The target is a glyoxalase/bleomycin resistance protein/dioxygenase from Allomeiothermus silvanus, possibly a single domain of the full protein.

Target sequence: MNKYLSRVSLYTPDLEPALEFYRSLGLEPRRELPARKGHRAVELGFSGSPGQASSEAACLILHDDPRRQFTDLEIEVEDVRELYKTLKLNPAILWLELPGEGADGWQATLRGPDGNVLHIHSS

Starting binder sequence: RRIVGMRAELLNLRTTLVRFFDEDGRATLLYIYLTDDTQTNIVISPDGEVLMHEEYPRLPRHQ

Structure prediction before any mutation:
């Protein structure tokens, strides 16, 4: 079963105008996340997503840390280890975390040639 | 219009597409393009109008 991504991180140099823009699209600030090294991050969501499990609720995170200019995507896949076997031959992929087994299944983290970060997991 | 859902997908290793769905199932699109030296964001209304088009330089990343 393919699951949708649960969160997307997006850098903006000017947090307040970006918040106003995404609010005008219909997103709502849910909470301000703890500051990291003096940089703000705000979680945006939508009030019309009732019945979604909180762990699978989609959100957009706006932040102003220029050192984190990549999308921070989480995706559930059928088998992390099989996907790793396919992708490890691609030299444009940097593995930030090799496949590892935790209490809830397998996970890994990769970064593409453009700097996008993808967190993959399987149950 | 009221957003009731969001779906994100990675179109390729450089491009993320985020769809914000309204109550009628129409989507506002956010394209995020990352290259070695720029981030480009484009937001497109359900009617095809570009609502936002911004480009920022990317700074050296730290771990």
């Amino acid at each position: 079963m393919n699951k949708y991504l649960s969160r997307v991180s997006l850098y903006t140099p000017d947090l307040e105008p970006a918040l106003e823009f995404y609010r005008s699209l219909g997103l709502e600030p849910r909470r301000e996340l703890p500051a990291r090294k003096g940089h703000r991050a705000v979680e945006l969501g939508f009030s019309g997503s009732p019945g979604q499990a909180s762990s699978e609720a989609a959100c957009l995170i706006l932040h102003d840390d220029p050192r984190r200019q990549f999308t921070d995507l989480e995706i559930e896949v059928e088998d992390v280890r099989e996907l790793y076997k396919t992708l490890k031959l691609n030299p444009a992929i940097l593995w930030l975390e090799l496949p590892g087994e935790g209490a809830d299944g397998w996970q890994a983290t990769l970064r593409g040639p453009d700097g996008n970060v993808l967190h993959i997991h399987s149950s | 219009r009221r957003i009731v859902g969001m779906r994100a997908e990675l179109l390729n290793l450089r491009t993320t597409l985020v769809r914000f769905f309204d109550e009628d199932g129409r989507a506002t699109l956010l394209y995020i393009y990352l290259t070695d030296d720029t981030q480009t964001n484009i937001v497109i209304s359900p009617d095809g109008e570009v609502l936002m088009h911004e480009e920022y330089p990317r700074l050296p990343r730290h771990q």

The structures are computed, not measured, and so is every effect on binding, each being a judgment drawn from how well a model of the complex rates the interface.

The first candidate carries the edits L13Y and R58F, both in binder loops. In the template, L13 packs against the target's I93 and P113 while its backbone hydrogen-bonds to N116. The R58 side chain hydrogen-bonds to the backbone of the target's Q69 and D114 and lies against Q69. With both edits, the complex is predicted to form less readily, and the template stays. No reliable placement emerges for either new side chain. Phenylalanine cannot replace arginine's hydrogen bonds, which may contribute, but the two edits are not separated.

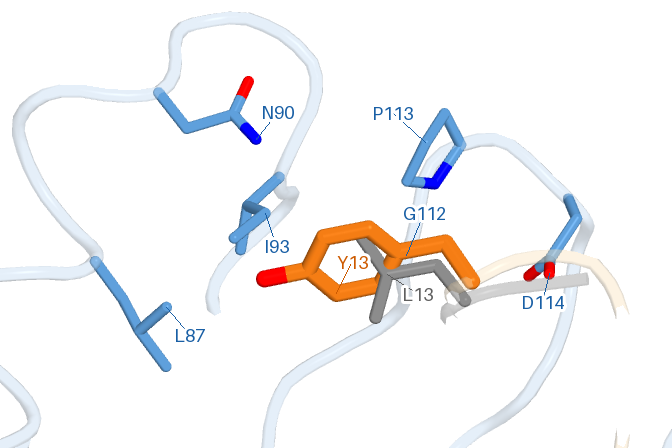
Close-up of the edit L13Y, with the old side chain in gray, the new one in orange and target residues including I93, P113 and D114 in blue. Each close-up shows one of several predicted models, with close polar atoms joined by dashes; the text counts only contacts that most of the models share.

The next candidate pairs R2L with L13I. R2, in the N-terminal loop, only grazes the target's S47 and G48; L13 has the I93, P113 and N116 contacts already described. Together the edits are predicted to lower binding, so the template is kept. The model does not settle on a dependable pose, and the contacts do not show which edit matters more. Isoleucine is as greasy as leucine, so a loss of hydrophobic character is not an obvious cause.

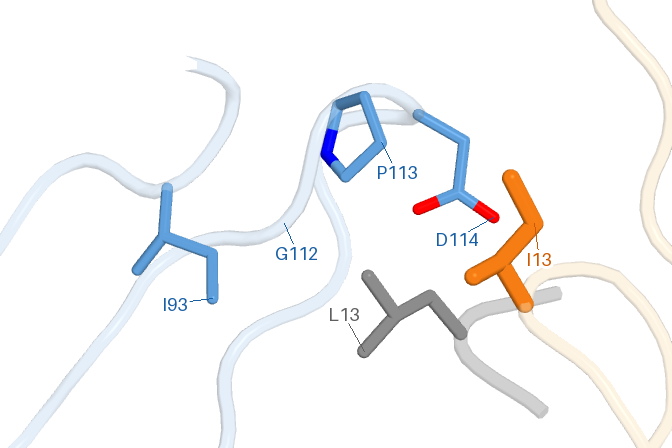
Close-up of the edit L13I beside the target's I93, G112, P113 and D114.

Another candidate combines I3L, G5S, N41S and Y56I. I3, in a loop, packs on the target's G26 and F46. G5, on strand 1, lightly touches F46, and N41, on strand 4, lightly touches L10 and Y11. Y56, on strand 5, packs on P13. Candidate versus template, on predicted binding: advantage to the candidate, which becomes the new template with all four edits. L3 now also reaches L25, and I56 packs on Y11 as well as P13, while T28 gives up its packing on L25. S5 and S41 still make only light contact. The broader apolar packing at 3 and 56 plausibly helps, though the gain belongs to the group.

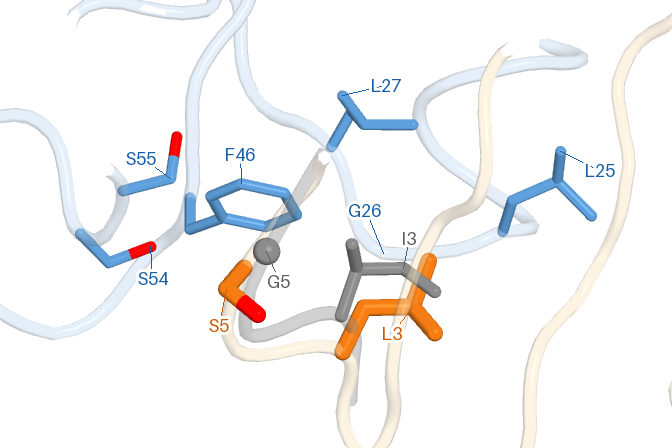
Close-up of the edits I3L and G5S near the target's L25, G26, L27 and F46.

L30F is tested alone. L30 sits on strand 3 and packs on the target's Y22 and L60. As long as this edit is included, the binder is expected to underperform the template, which remains in place. The phenylalanine has no trustworthy pose. Both side chains are hydrophobic, so the larger aromatic ring may simply fit this site less well.

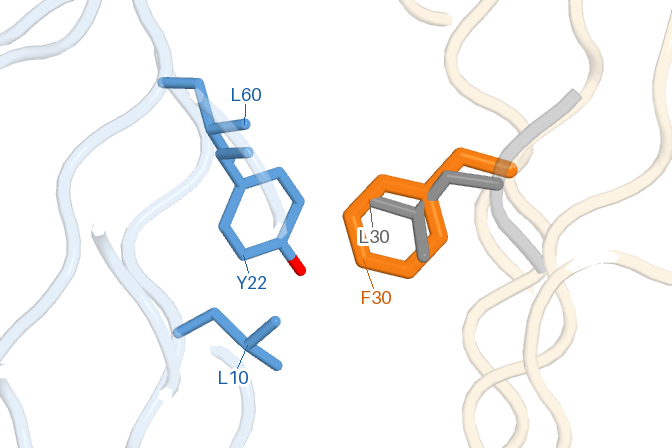
Close-up of the edit L30F with the target's L10, Y22 and L60.

The following candidate carries L3I, E9M, I32K and L51Y. L3 packs on the target's L25, G26 and F46; E9, on strand 1, lightly touches L5; I32, on strand 3, packs on L10; and L51, on strand 5, packs on F21. For this variant, the predicted affinity declines sharply, and the template is unchanged. None of the replacements is placed with confidence. Putting a lysine charge where I32 met a leucine is a likely contributor, but the shares of the four edits cannot be told apart.

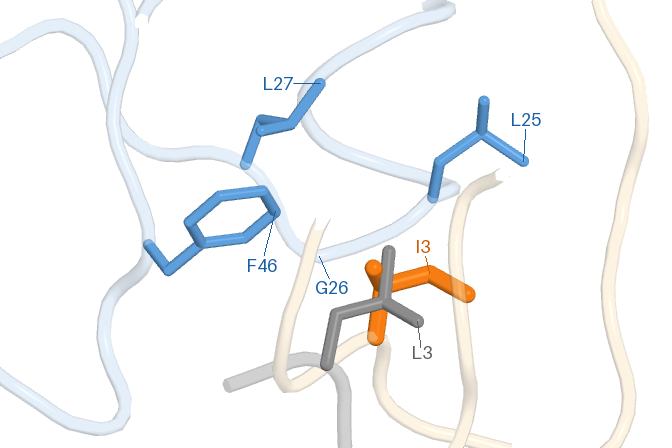
Close-up of the edit L3I with the target's L25, G26, L27 and F46.

M6R is a single edit on strand 1, where M6 packs on the target's F46, A58 and C59. With arginine here, the complex is predicted to form far less readily, and the template stands. The arginine's position is not resolved. A charged side chain is probably poorly suited to this largely apolar patch.

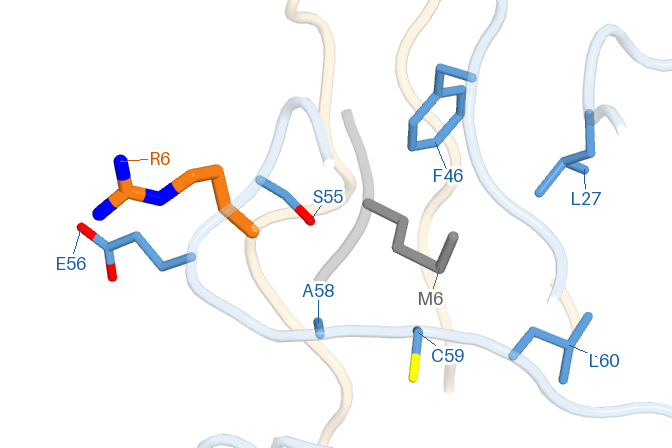
Close-up of the edit M6R, laid onto the earlier design's pose, with target residues including F46, A58, C59 and L60.

L3F and F20Y come together in the next candidate. L3 packs on the target's L25, G26 and F46, and F20, on strand 2, packs on L27. The pair is predicted to lower binding by a wide margin, leaving the template as it was. Neither aromatic newcomer has a firm placement. Added bulk at 3 and an added polar hydroxyl at 20 are both possible causes, and the result does not choose between them.

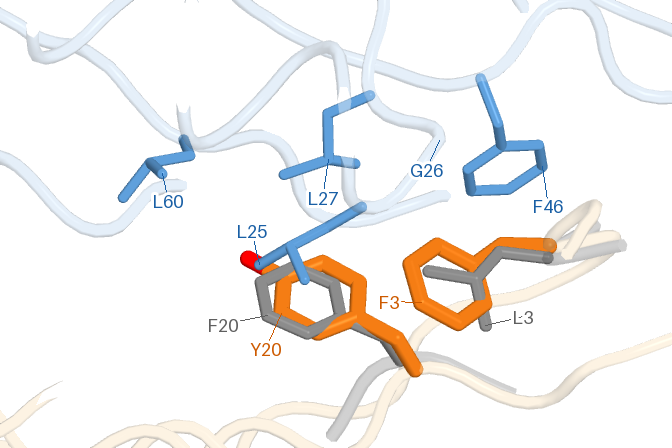
Close-up of the edits L3F and F20Y around the target's L25, G26, L27, F46 and L60.

A further candidate carries V4I, F20M, I32V and I56Y, the last restoring the starting residue. V4, on strand 1, lightly touches the target's F46; F20 packs on L27; I32 packs on L10; and I56 packs on Y11 and P13. Candidate versus template, on predicted binding: a large advantage to the template, which is retained. The poses are too uncertain to read new contacts. Every edit but I56Y swaps one apolar side chain for another, so the contacts offer no clear culprit.

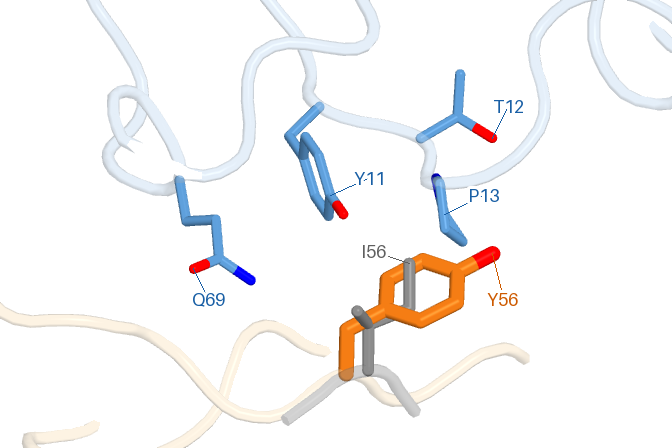
Close-up of the edit I56Y near the target's Y11, T12, P13 and Q69.

L30V returns to strand 3, again alone, where L30 packs on the target's Y22 and L60. As long as valine is there, the binder is expected to fall far behind the template, which carries on. Valine's contacts cannot be assigned reliably. It is smaller than leucine and may fill the space against Y22 and L60 less completely.

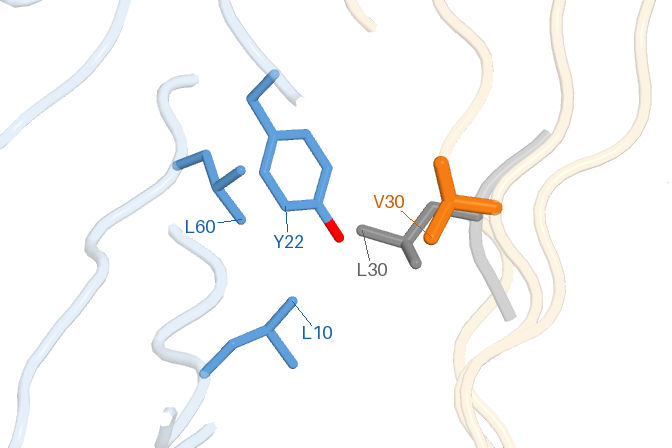
Close-up of the edit L30V with the target's L10, Y22 and L60.

Next come F20M and L34D. F20 packs on the target's L27; L34, on strand 3, has light contact with F70, T71, D114 and N116. For this variant, the predicted affinity improves, and both edits enter the template. M20 keeps the packing on L27, while D34 hydrogen-bonds to T71 and packs on N116. Elsewhere, L3 gains L27, M6 gains a backbone-to-backbone hydrogen bond with A58, and R7 packs on E56, but R58 loses its hydrogen bond to the D114 backbone. A polar side chain plausibly suits the T71 and N116 surroundings, though the edits were not tested apart.

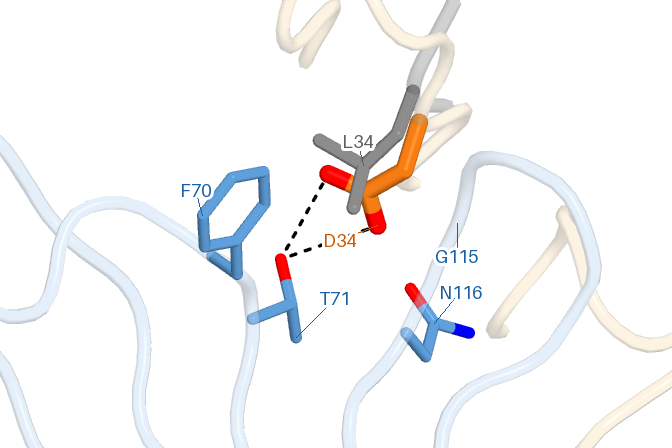
Close-up of the edit L34D with the target's F70, T71, G115 and N116.

The candidate after that has L3I, A8S, D34E and D36E. L3 packs on the target's L25, G26, L27 and F46. A8, on strand 1, packs on L5 and pairs with it backbone to backbone. D34 hydrogen-bonds to T71 and packs on N116, and D36, in a loop, sits near the like-charged D114. With these edits, the complex is predicted to form much less readily, so the template holds. No new contact can be trusted. D36E keeps the unfavorable negative charge near D114, but that was already present and does not explain the drop.

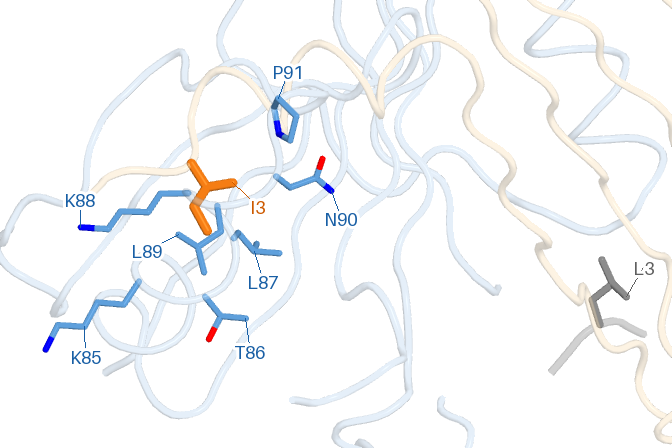
Close-up of the edit L3I, laid onto the earlier design's pose, with target residues including T86, L87, L89 and P91.

L3I, S5G, D34L and S41V follow as a group. L3 has the packing just described, S5 lightly touches the target's F46, D34 bonds to T71 and packs on N116, and S41 lightly touches L10. The group is predicted to lower binding, and the template is not replaced. Here the new contacts can be read. I3 keeps G26 and F46 but loses L25 and L27; L34 packs on F70, T71 and N116 without the hydrogen bond. G5 and V41 remain lightly placed. M6 gains L27 and a backbone pairing with E56 but loses L60, and L30 loses Y22. The thinner packing and missing hydrogen bond are reasonable causes, jointly.

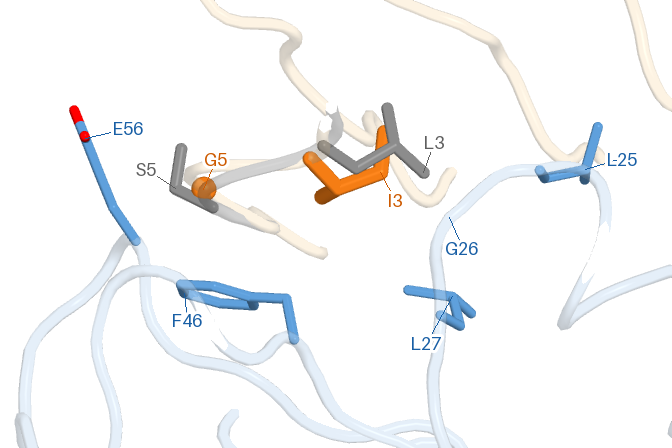
Close-up of the edits L3I and S5G near the target's L25, G26, L27, F46 and E56.

Another group is R2L, L3V, A8V and R61W. R2 now hydrogen-bonds to the target's S47, L3 packs on L25, G26, L27 and F46, and A8 pairs with and packs on L5. R61, in the C-terminal loop, has no steady target contact. Candidate versus template, on predicted binding: a wide advantage to the template, which persists. The replacements are not confidently posed. Leucine at 2 cannot make the side-chain hydrogen bond to S47, and valine at 3 is smaller, but the blame stays shared.

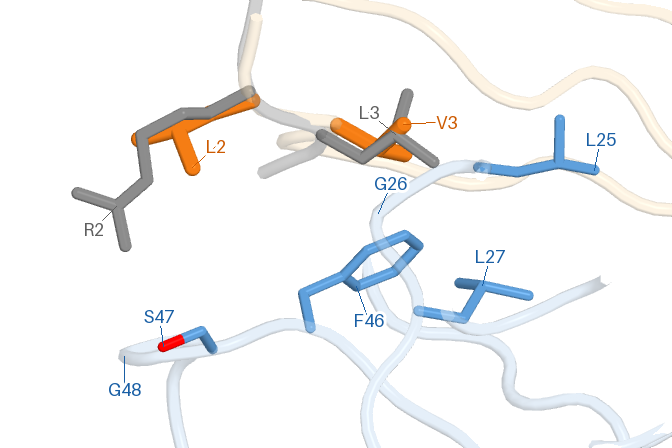
Close-up of the edits L3V and R2L with target residues including L25, F46, S47 and G48.

E9M, R14Y, T15S and D36R are introduced together. E9 lightly touches the target's K3, Y4 and L5; R14, in a loop, packs on D114 and forms a salt bridge with it; T15, on strand 2, has no steady contact; and D36 lies near D114. As long as this set is included, the binder is expected to underperform the template by far, and the template is kept. The new side chains lack a dependable pose. Tyrosine cannot maintain the salt bridge, a probable part of the loss.

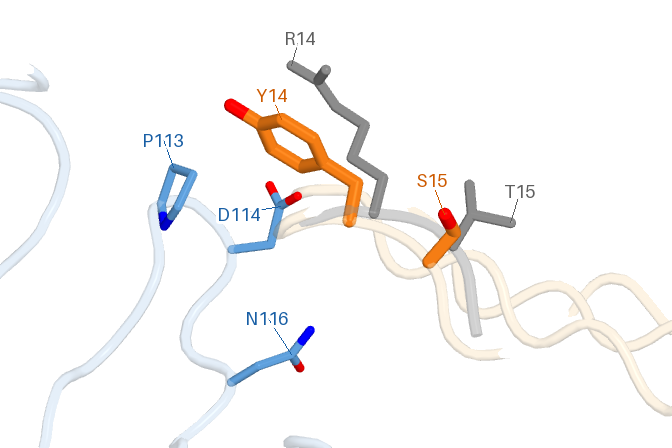
Close-up of the edits R14Y and T15S with the target's P113, D114 and N116.

The next set is V4I, N12V, R14K and L59S. V4 lightly touches the target's F46, N12 on strand 1 has no steady contact, and R14 holds its salt bridge with D114. L59, in a loop, packs on P66, and its backbone hydrogen-bonds to Q69. For this variant, the predicted affinity declines steeply, with the template unchanged. Its contacts cannot be read with confidence. R14K preserves the positive charge, so charge alone does not explain the result; the small, polar serine may weaken packing on P66.

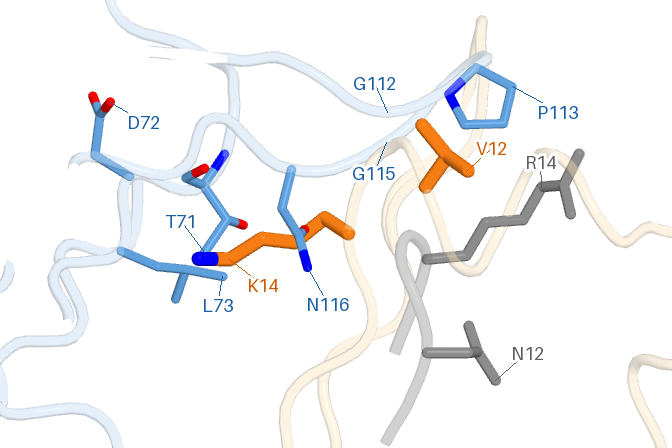
Close-up of the edits R14K and N12V, laid onto the earlier design's pose, with target residues including T71, L73, D114 and N116.

E9M is then examined alone. E9 makes only light contact with the target's K3, Y4 and L5. With methionine, the complex is predicted to form far less readily, and the template remains. No firm pose is available. Losing a negative charge near K3 may matter, although such light contacts do not fully account for so large an effect.

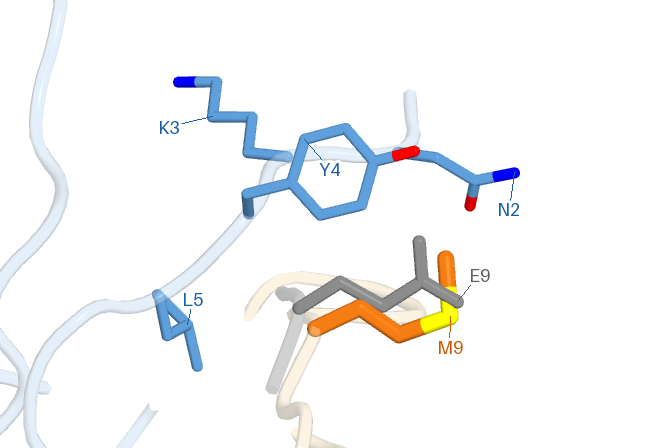
Close-up of the edit E9M near the target's N2, K3, Y4 and L5.

S5R is also a single edit. S5, on strand 1, just meets the target's F46. Arginine here is predicted to lower binding severely, so serine stays in the template. R5 has the same slight contact with F46, while L51 loses its packing on F21. The contacts explain little of the drop; arginine's greater size and charge may be unwelcome.

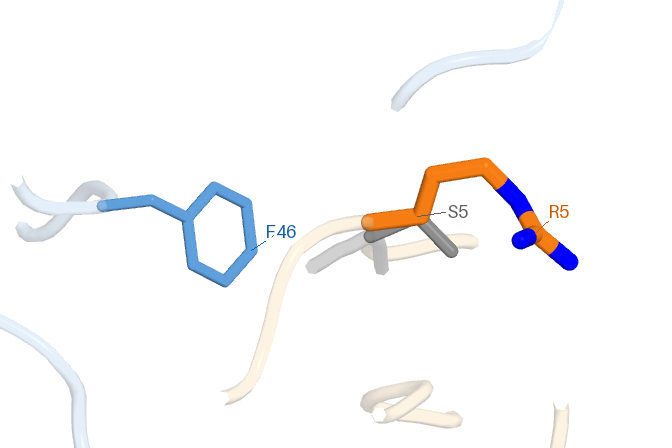
Close-up of the edit S5R beside the target's F46.

R7M, T35I, V43I and R58E form another group. R7, on strand 1, packs on the target's E56 and forms a salt bridge with it. T35, on strand 3, lightly touches D114, and V43, on strand 4, packs on F21. The R58 side chain hydrogen-bonds to the Q69 backbone and packs on Q69 and F70. Candidate versus template, on predicted binding: a large advantage to the template, which continues. The replacements have no settled positions. Methionine cannot keep the salt bridge to E56, a likely contributor among several.

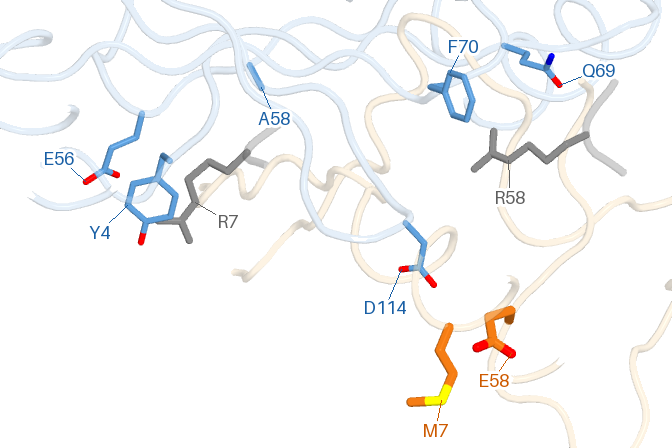
Close-up of the edits R58E and R7M, laid onto the earlier design's pose, with target residues including E56, Q69, F70 and D114.

D36K is made alone, in the loop where D36 lies near the target's D114, negative beside negative. As long as this edit is included, the binder is expected to outbind the template by a wide margin, and K36 is carried forward. The lysine lightly touches F70 and D114. Replacing a like charge with an opposite one is the probable reason.

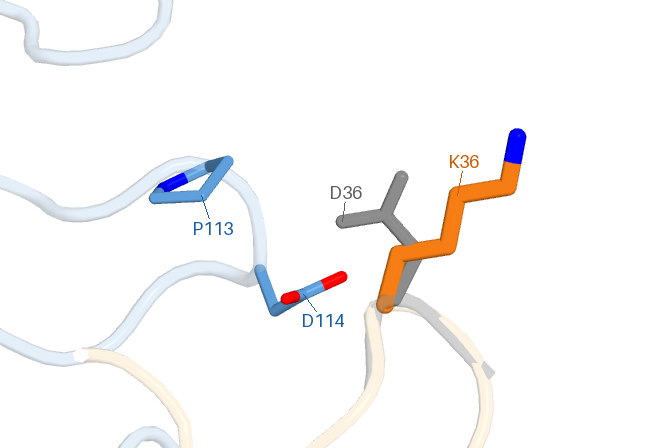
Close-up of the edit D36K with the target's P113 and D114.

This is the best design of the series, predicted to bind far better than the starting binder. Relative to that start it carries I3L, G5S, F20M, L34D, D36K, N41S and Y56I.

Best binder sequence: RRLVSMRAELLNLRTTLVRMFDEDGRATLLYIYDTKDTQTSIVISPDGEVLMHEEIPRLPRHQ

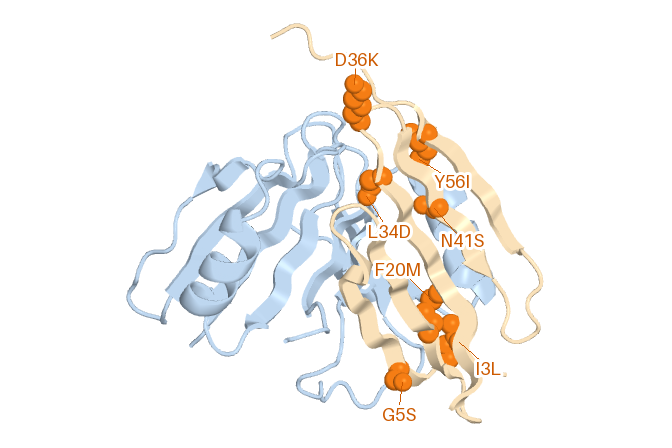
The whole complex, with the target in pale blue, the binder in pale orange and the side chains that differ from the start as orange spheres.

For this target, the predictions favor an apolar core edged with well-matched charges. Binder positions 3, 6, 20 and 30 carry much of that core, facing the target's Y22, L25, L27, F46, A58 and L60. Leucine is the clearest choice at 30, where both a larger and a smaller replacement do worse alone. Methionine is favored over arginine at 6. Leucine at 3 and methionine at 20 belong to the best design, but their separate effects are unproven. I56, against Y11 and P13, likewise arrived in a favorable group.

At the edge, a positive side chain at 36 is the best-supported choice near D114. Arginines at 7 and 14 form salt bridges with E56 and D114, and R58 bonds to the Q69 backbone; replacements there fared poorly, but only in groups. D34 offers a polar partner for T71 and N116, with the same caution. Glutamate at 9 and a small serine at 5 are worth keeping, since the single edits E9M and S5R are predicted to be costly. What to avoid is charge in the apolar core, negative charge at 36, and the assumption that a similar hydrophobic residue will fit equally well.